Side-chain changes in a minibinder against a DUF1364 domain-containing protein

The target, a DUF1364 domain-containing protein from Alcaligenaceae, poses a mixed chemical problem. Aromatic and sulfur-containing side chains lie beside polar groups, charges and exposed loop backbone, so a binder must cover nonpolar surface without depriving polar atoms of partners. All structures and binding changes described here are computational predictions, not experimental observations.

Target sequence: MDPVMLGRSRPIRRRRRTPRPTKTLYRNRELLDLAAGQPCLIRVPGVCCGDPATVVACHANESRFGKAKGLKSHDWAAAWGCWMCHQWVDSANNVSKMIRDAYLEDGIKRTRLAIMQLGKWPDEAEAGYQLVFGEAA

Starting binder, a helical protein of 84 residues: EKVEELFKKMSSESRTYLRNVYDVFKNFLENPDKVDPEEKKFPKSERFRKFAKKIYEEAKKESPEFAKIMKELIEKMQKYAKKQ

Folding the sequences together gives this model.
């Protein structure tokens, strides 16, 4: 079952300047708010401050997670990250973007498991996660 | 340039940590458009102040000259954040 594909079956092509409809992006403020006070799960060695008071949901930076110009990725594609790790994955210049994205991806996977343990991982978030990380290959 | 010479004089563990913090702070000031809008104000917070004080004290143990550089970066970050 692929409800995202249903939105793509409309062939009208007169307005290509419009970004993809935001309804294809998963938005859930309550899910993001779970990050407050939690441990950092990005945990970049030599970078992580580990201070739970600074932890926020740090969105993925790759298009496969829904990231686009002026749009954050899906809210399920976010990792609990302390301020240091968050800044590092978004903008550090001392390592490649590929390496920074790998740390963020691992953080997203750990964050999903942590939210599942809280009993608060929504079915719709899991559906989105599986479209990216599932056995589609 | 001069910062790299200061890093060479530090213990191996401190060098790695302080270099990473330095790079993050420097990038924050140099690339503000890449910073999440919700995060731009953080350096004016009490939580950042406490974190930055810890960093300054760790830097001072390794190199008073490097600590001065970090203090200047921290002050610039706090000034930037007040305008946000």
């Amino acid at each position: 079952m692929d409800p995202v594909m249903l939105g793509r079956s409309r062939p009208i092509r007169r307005r290509r300047r419009t970004p993809r409809p935001t309804k294809t992006l998963y938005r859930n403020r309550e899910l993001l708010d779970l990050a407050a006070g939690q441990p950092c799960l990005i945990r970049v060695p030599g970078v992580c401050c580990g201070d739970p008071a600074t932890v926020v949901a740090c969105h993925a930076n790759e298009s496969r997670f829904g990231k686009a110009k002026g749009l954050k990725s899906h809210d399920w594609a976010a990792a609990w990250g302390c301020w240091m790790c968050h800044q590092w994955v978004d903008s550090a210049n001392n390592v490649s973007k590929m390496i920074r994205d790998a740390y963020l991806e691992d953080g997203i996977k750990r964050t999903r498991l942590a939210i599942m343990q809280l009993g608060k991982w929504p079915d719709e978030a899991e559906a989105g996660y599986q479209l990216v990380f599932g056995e589609a290959a | 340039e001069k910062v790299e010479e200061l890093f060479k004089k530090m213990s191996s563990e401190s060098r790695t940590y302080l270099r990473n913090v330095y790079d993050v702070f420097k990038n924050f000031l140099e690339n503000p458009d890449k910073v999440d809008p919700e995060e731009k104000k953080f350096p004016k917070s009490e939580r950042f102040r406490k974190f930055a004080k810890k960093i300054y004290e760790e830097a001072k143990k390794e190199s008073p000259e490097f600590a001065k550089i970090m203090k200047e970066l921290i002050e610039k970050m706090q000034k930037y954040a007040k305008k946000q």

Each round mutates the reference, meaning the best binder so far.

Round 1 changes Val21 to Leu in helix 2 and Lys34 to Asn in the following loop. The original residues rest on target Met84 and Ser91, respectively. Predicted affinity is lower, and no reliable binding arrangement emerges. Leucine may crowd the methionine, but the two mutations cannot be separated.

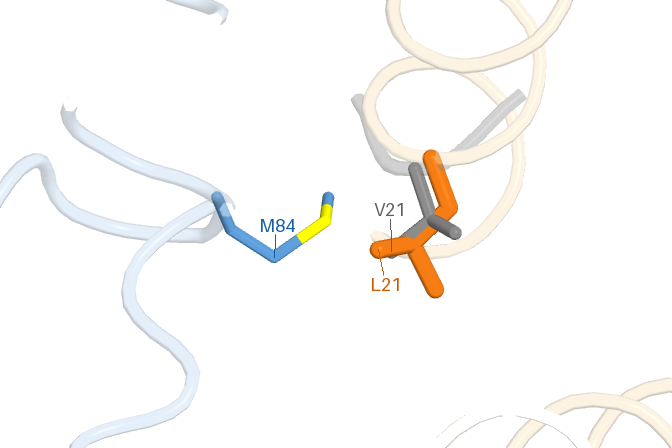
Val21 to Leu beside target Met84, with the old side chain gray, the new one orange and target residues blue. Throughout, dashed lines are the polar contacts of just the one model drawn; a bond that most other predictions lack is treated as absent in the text.

Round 2 changes Asn20 to Thr in helix 2. The asparagine lies against target Gly46 and Val47 and hydrogen bonds to the Gly46 backbone and Asn94. The mutation is predicted to destabilize the complex, leaving its geometry uncertain. Threonine is shorter and lacks the amide, so it probably cannot reach the same partners.

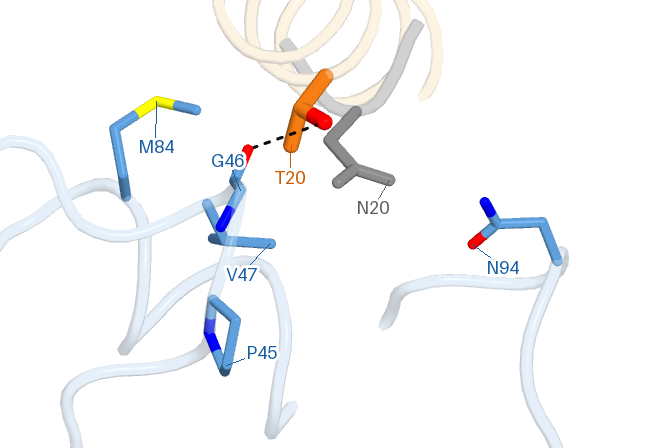
Asn20 to Thr with target Gly46, Val47 and Asn94.

Round 3 changes Pro43 to Ile in helix 3, where proline only grazes target Trp83. Predicted affinity is much higher, and the variant becomes the reference. Isoleucine packs against the tryptophan and the binder shifts: its Tyr17 reaches target Cys49, and its Asn27 trades target Ser91 and Asn93 for Gln87. Better nonpolar coverage may contribute, as may restoring the backbone NH that proline denies a helix.

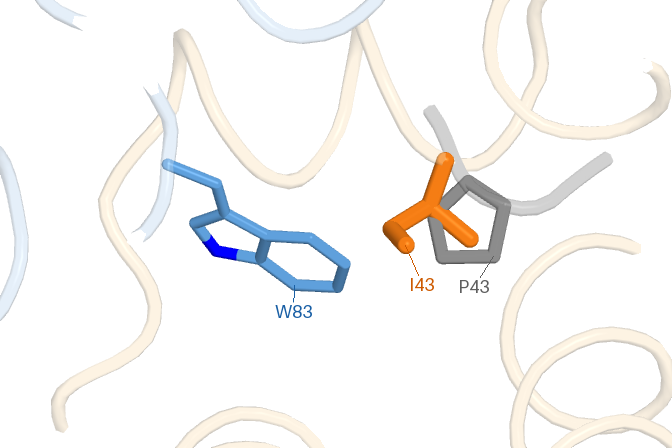
Pro43 to Ile beside target Trp83, with the old binder laid onto the new pose.

Round 4 changes Val35 to Gln in the loop and Phe42 to Leu in helix 3. The valine has no stable contact, while the phenylalanine covers target Ala53, Thr54, Val56 and Trp83. The pair is predicted to stabilize the complex and is carried forward. Gln35 brushes target Gln87, Leu42 gives up only Ala53, and binder Glu39 now packs against and hydrogen bonds to target His86. The smaller leucine may let the helix settle, although either mutation could be responsible.

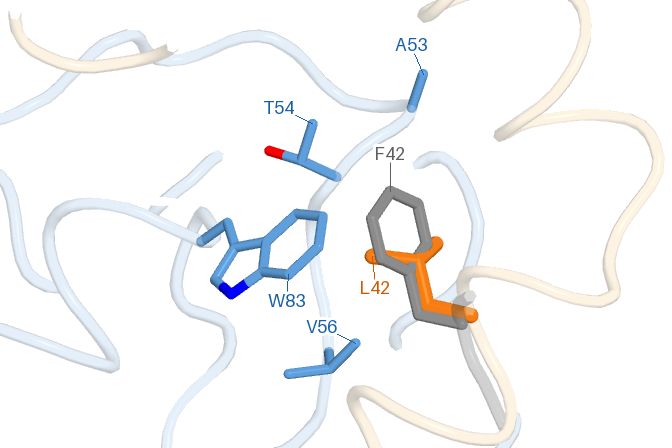
Phe42 to Leu with target Ala53, Thr54, Val56 and Trp83.

Round 5 changes Glu39 to Ser in helix 3 and Phe51 to Pro in helix 4. The glutamate packs against and hydrogen bonds to target Trp83 and His86; the phenylalanine covers target Asp51, Ala53 and Thr54. Predicted affinity is far lower. Ser39 keeps only a bond to His86, Pro51 loses Asp51, and the salt bridge from binder Asp36 to target Lys72 disappears. Serine's short reach and proline's strain on a helix are both plausible causes.

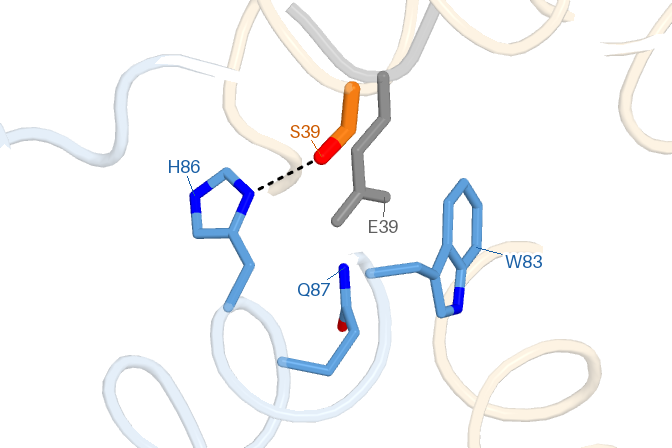
Glu39 to Ser with target Trp83, His86 and Gln87.

Round 6 changes Tyr17 to Arg and Phe28 to Tyr in helix 2, where they contact target Cys49 and Trp83, respectively. Together they are predicted to destabilize the complex. Tyr28 stays on the tryptophan, but Arg17 finds no lasting partner and binder Asn20 loses its bond to target Gly46. A flexible, charged chain may be a poor substitute for a ring over cysteine.

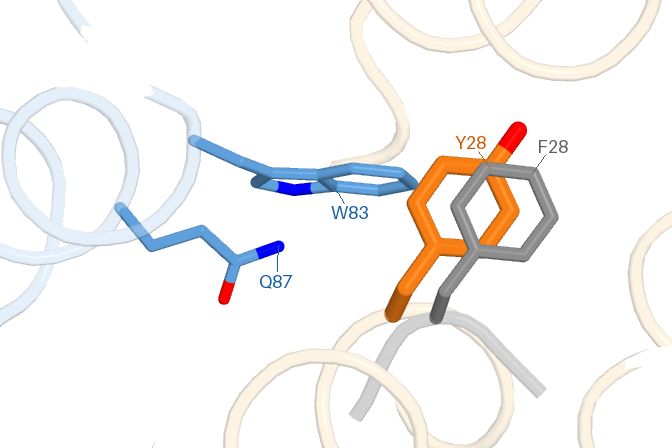
Phe28 to Tyr with target Trp83 and Gln87.

Round 7 changes Glu39 to Gln, at target Trp83 and His86, and Leu42 to Phe, at target Thr54, Val56 and Trp83. The result is a much lower predicted affinity. Phe42 regains Ala53, while Gln39 loses its hydrogen bond to Trp83 and its packing on His86. Removing the charge may weaken these polar contacts, though reversing a round 4 mutation may also cost something.

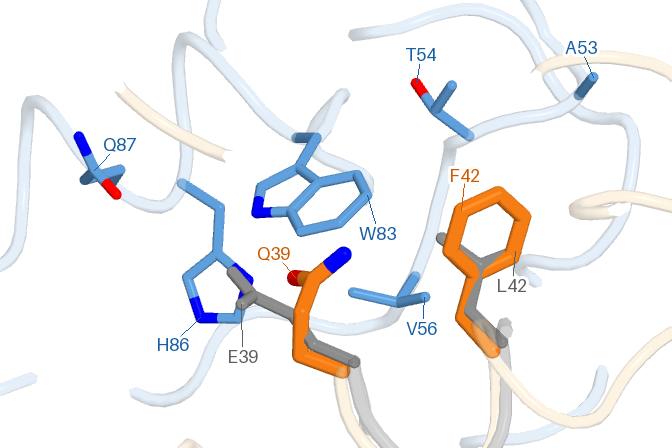
Leu42 to Phe and Glu39 to Gln with target Thr54, Val56, Trp83 and His86.

Round 8 changes Glu38 to Trp in helix 3 and Arg47 to Asn in helix 4. Glu38 forms a salt bridge with target Arg29 and touches Val56. Arg47 lies on target Ala36 and hydrogen bonds to the backbone of Pro52, Ala53 and Val55. The pair is predicted to destabilize the complex strongly. Trp38 lies against Trp83 and His86 instead, and Asn47 holds only Ala53. The new aromatic packing apparently cannot make up for the lost polar interactions.

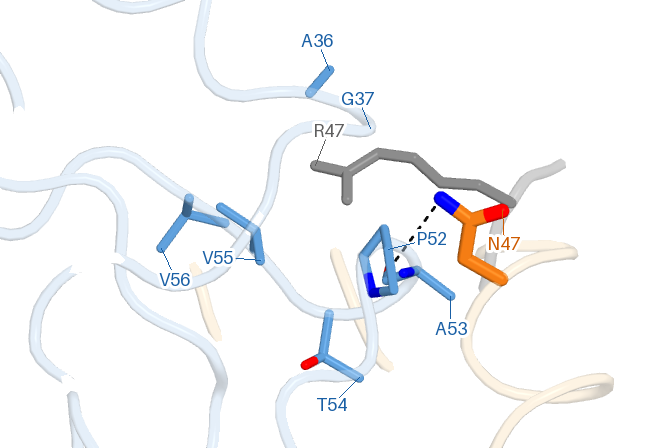
Arg47 to Asn with target Ala36, Pro52, Ala53 and Val55.

Round 9 changes Glu39 to Asn, next to target Trp83 and His86, and Phe51 to His, over target Asp51, Ala53 and Thr54. Predicted affinity is far lower, and the binder cannot be placed with confidence. A shorter, neutral residue at 39 and a more polar ring at 51 could each be responsible, but no contacts are available to check this.

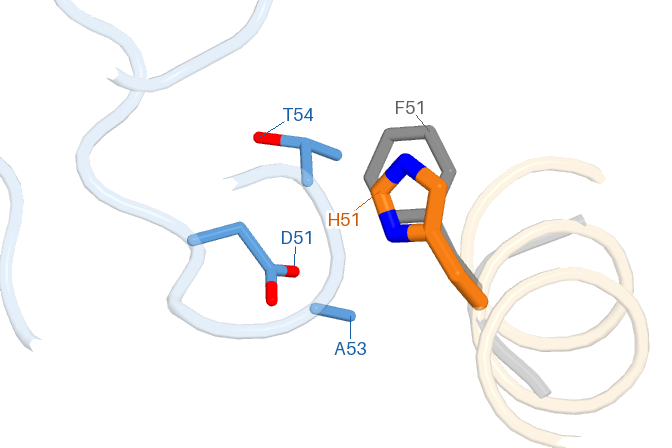
Phe51 to His near target Asp51, Ala53 and Thr54, with the variant laid onto the earlier design's pose.

Round 10 changes Val24 to Ile in helix 2, where valine sits against target Trp83, Met84 and Gln87. This single mutation is predicted to destabilize the complex. Ile24 loses Gln87, binder Val21 leaves target Met84, and binder Asn20 loses its bond to target Gly46. The extra carbon probably displaces the helix from a snug fit.

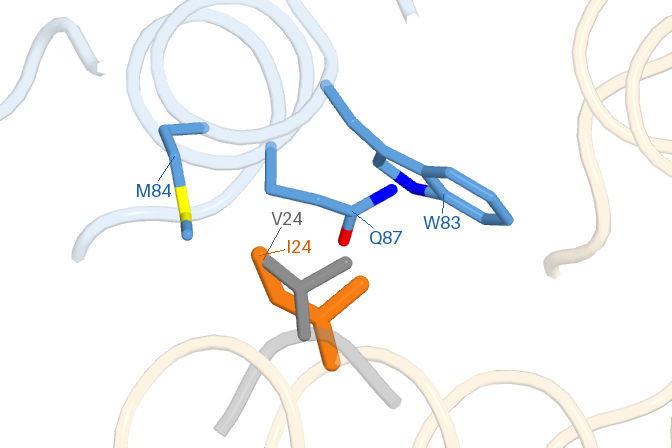
Val24 to Ile with target Trp83, Met84 and Gln87.

Round 11 changes Pro37 to Gly in helix 3 and Glu58 to Lys in helix 4. The proline rests on target Lys72, and the glutamate has no consistent contact. Predicted affinity is essentially unchanged, and the reference stays. Gly37 only skims the lysine, Lys58 remains unengaged, and binder Glu39 loses its bond to target Trp83. Both mutated positions appear peripheral.

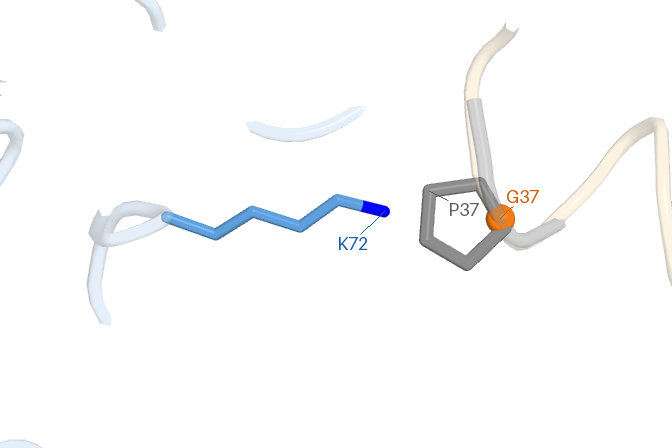
Pro37 to Gly beside target Lys72.

Round 12 changes Val21 to Tyr, on target Met84, and Arg47 to Ile, along the target backbone at Pro52, Ala53 and Val55. The complex is predicted to be much less stable. Tyr21 moves onto target Cys49 and Thr54 and hydrogen bonds to Asp51, while binder Tyr17 loses Cys49. Ile47 merely touches Ala53. Its side chain cannot donate hydrogen bonds, which likely adds to any disruption from the bulky tyrosine.

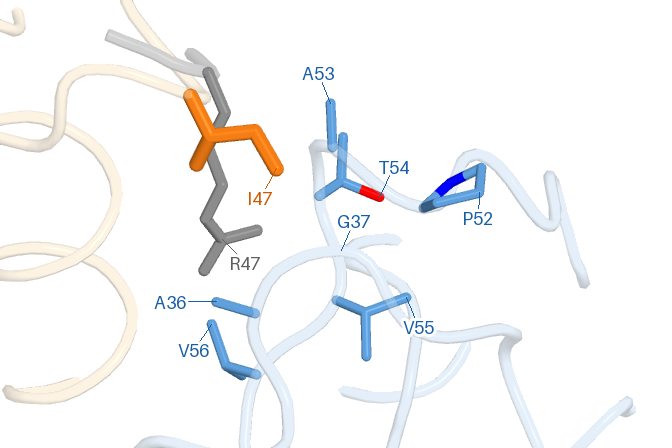
Arg47 to Ile with target Ala36, Pro52, Ala53 and Val55.

Round 13 changes Glu39 to Asp, which shortens the acid at target Trp83 and His86, and Leu42 to Ile, which moves a branch point over target Thr54, Val56 and Trp83. Predicted affinity is much lower. Asp39 bonds to His86 and Gln87 but no longer to Trp83, Ile42 loses the tryptophan, and binder Arg47 loses its bond to target Val55. Charge and hydrophobicity are preserved, so side-chain geometry is the likely problem.

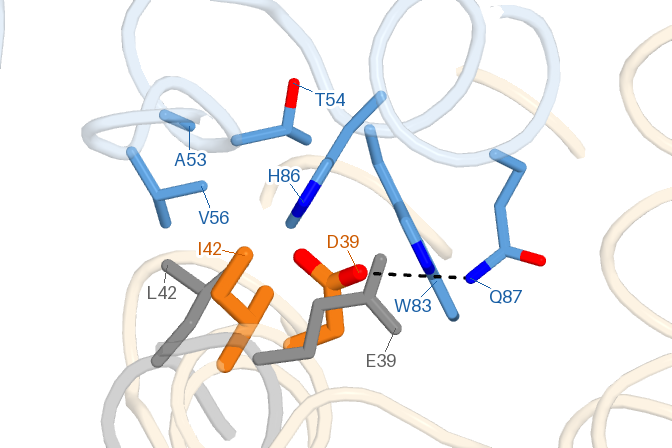
Glu39 to Asp and Leu42 to Ile with target Thr54, Val56, Trp83, His86 and Gln87.

Round 14 changes Phe28 to Tyr, against target Trp83, and Arg47 to Val, at the target backbone around Ala53. The pair is predicted to destabilize the complex severely, with no dependable docking geometry. Tyr28 still allowed a defined complex in round 6, which points tentatively to the loss of arginine.

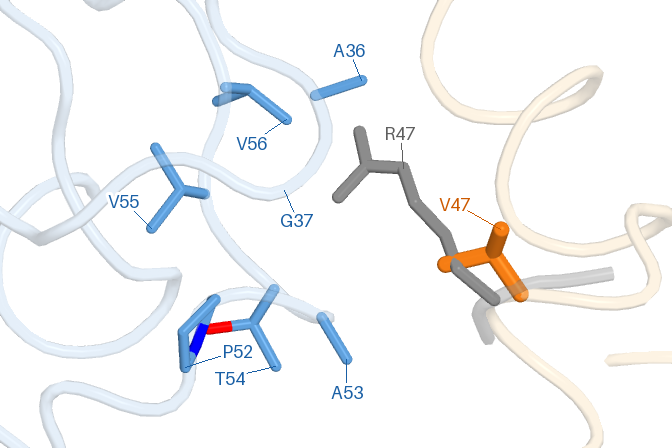
Arg47 to Val near target Pro52, Ala53 and Val55, with the variant laid onto the earlier design's pose.

Round 15 changes Gln35 to His, at the edge of target Gln87, and Glu39 to Trp, at target Trp83 and His86. Predicted affinity is far lower. His35 makes no steady contact. Trp39 covers Trp83, His86 and Gln87 and bonds to His86, but binder Asn20, Phe28 and Asp36 lose their respective interactions with target Gly46, Trp83 and Lys72. The large ring may force the surrounding interface out of position.

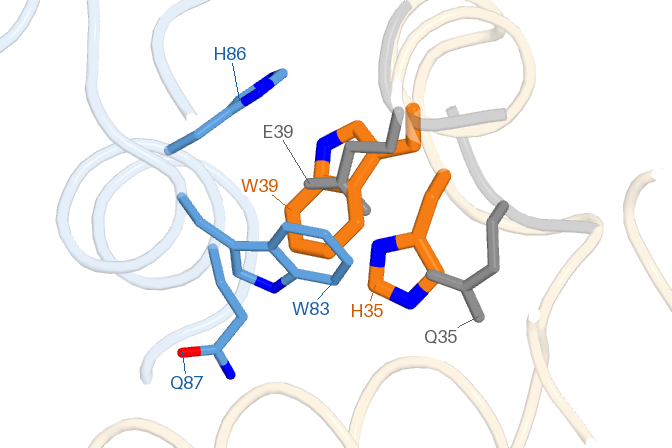
Glu39 to Trp and Gln35 to His with target Trp83, His86 and Gln87.

Round 16 changes Gln35 to Ser, near target Gln87, and Leu42 to Tyr, on target Thr54, Val56 and Trp83. Predicted affinity is about the same, so neither mutation is kept. Ser35 disengages, while Tyr42 retains leucine's contacts and adds packing and a backbone hydrogen bond at target Ala53. That gain may be offset by binder Glu39 losing target His86.

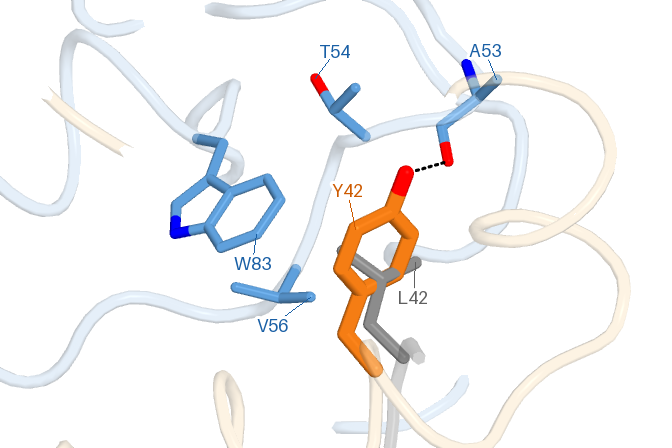
Leu42 to Tyr with target Ala53, Thr54, Val56 and Trp83.

Round 17 changes Glu38 to Tyr, at target Arg29 and Val56, and Phe48 to Met in helix 4, on target Trp83. A strong destabilization of the complex is predicted. Tyr38 turns to target Leu32 and Lys72, Met48 stays on the tryptophan, and binder Glu39 loses its bond to target His86. As in round 8, the missing Arg29 salt bridge is a likely cost, though methionine may also fit less well than a flat ring.

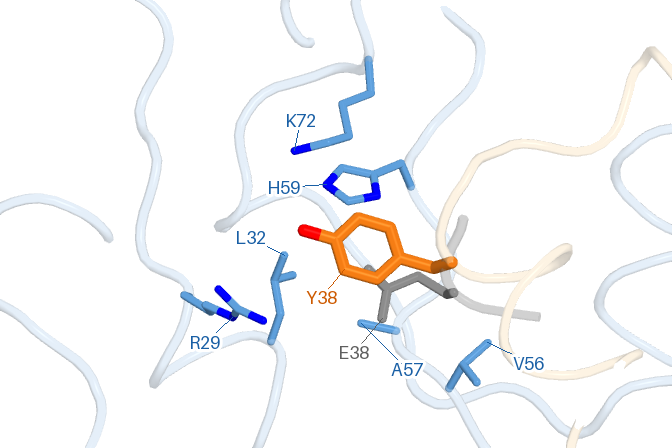
Glu38 to Tyr with target Arg29, Leu32, Val56 and Lys72.

Round 18 changes Glu39 to Tyr, at target Trp83 and His86, and Lys41 to Met in helix 3. The lysine pairs with target Asp33 but lies near the similarly charged Arg29. Predicted affinity is lower. Tyr39 packs on Val56, Trp83 and His86, bonding to His86 and the Trp83 backbone, and Met41 rests on Arg29. These contacts do not readily explain the decline, although the salt bridge is gone and binder Asn20 again loses its bond to target Gly46.

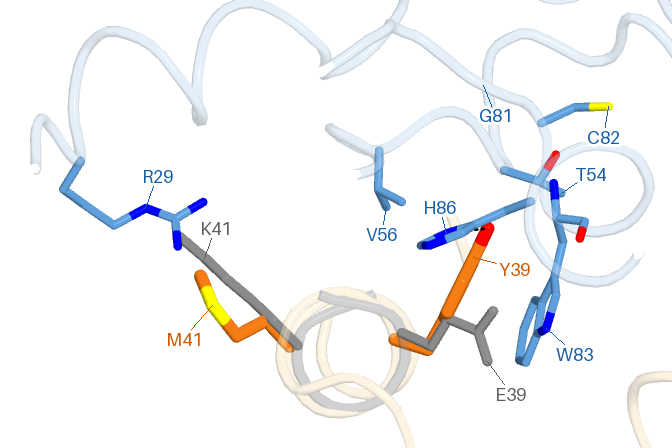
Glu39 to Tyr and Lys41 to Met with target Arg29, Val56, Trp83 and His86.

Round 19 changes Phe25 to Tyr and Asn27 to Ile in helix 2. The phenylalanine packs on target Trp83, and the asparagine hydrogen bonds to target Gln87. The pair is predicted to stabilize the complex and becomes the reference. Tyr25 keeps the tryptophan contact, Ile27 only grazes Gln87, and binder Gln35 now bonds to that glutamine. Binder Phe51 and Met77 reach Trp83 as Leu42 and Ile43 leave it. This repacking may explain the gain, but neither mutation is isolated.

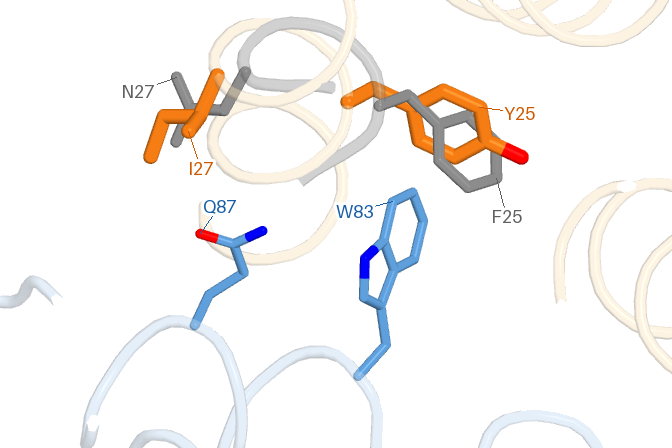
Phe25 to Tyr and Asn27 to Ile with target Trp83 and Gln87.

The best design overall is this reference, which carries Phe25 to Tyr, Asn27 to Ile, Val35 to Gln, Phe42 to Leu and Pro43 to Ile. Its interface is confidently modelled, and its predicted affinity is far higher than that of the starting binder.

Final sequence: EKVEELFKKMSSESRTYLRNVYDVYKIFLENPDKQDPEEKKLIKSERFRKFAKKIYEEAKKESPEFAKIMKELIEKMQKYAKKQ

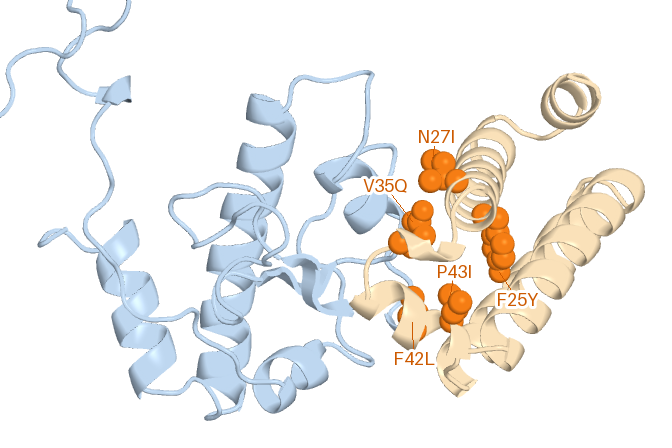
The whole final complex, with the target pale blue, the binder pale orange and side chains that differ from the start as orange spheres.

The predictions favor a nonpolar cluster around target Trp83, supplied by binder Val24, Tyr25, Phe28, Phe48, Phe51 and Met77. Nearby, compact valines at binder positions 21 and 24 suit target Met84, Tyr17 covers target Cys49, and Leu42 covers target Thr54 and Val56, with tyrosine also accommodated there. Isoleucine is strongly preferred over proline at binder position 43, even though its direct contact does not persist.

Around this cluster, the predictions favor polar side chains of particular reach: binder Asn20 for the backbone of target Gly46, Arg47 for the backbone of target Pro52, Ala53 and Val55, and Glu39 for target Trp83, His86 and Gln87. Binder Asp36, Glu38 and Lys54 pair with target Lys72, Arg29 and Asp51, respectively. The changes to avoid are added bulk at binder positions 21 and 24, aromatic replacements for the glutamates at 38 and 39, and shorter or uncharged residues at 39 and 47. Of these, only the warning at position 24 rests on an isolated mutation; the others are inferred from pairs.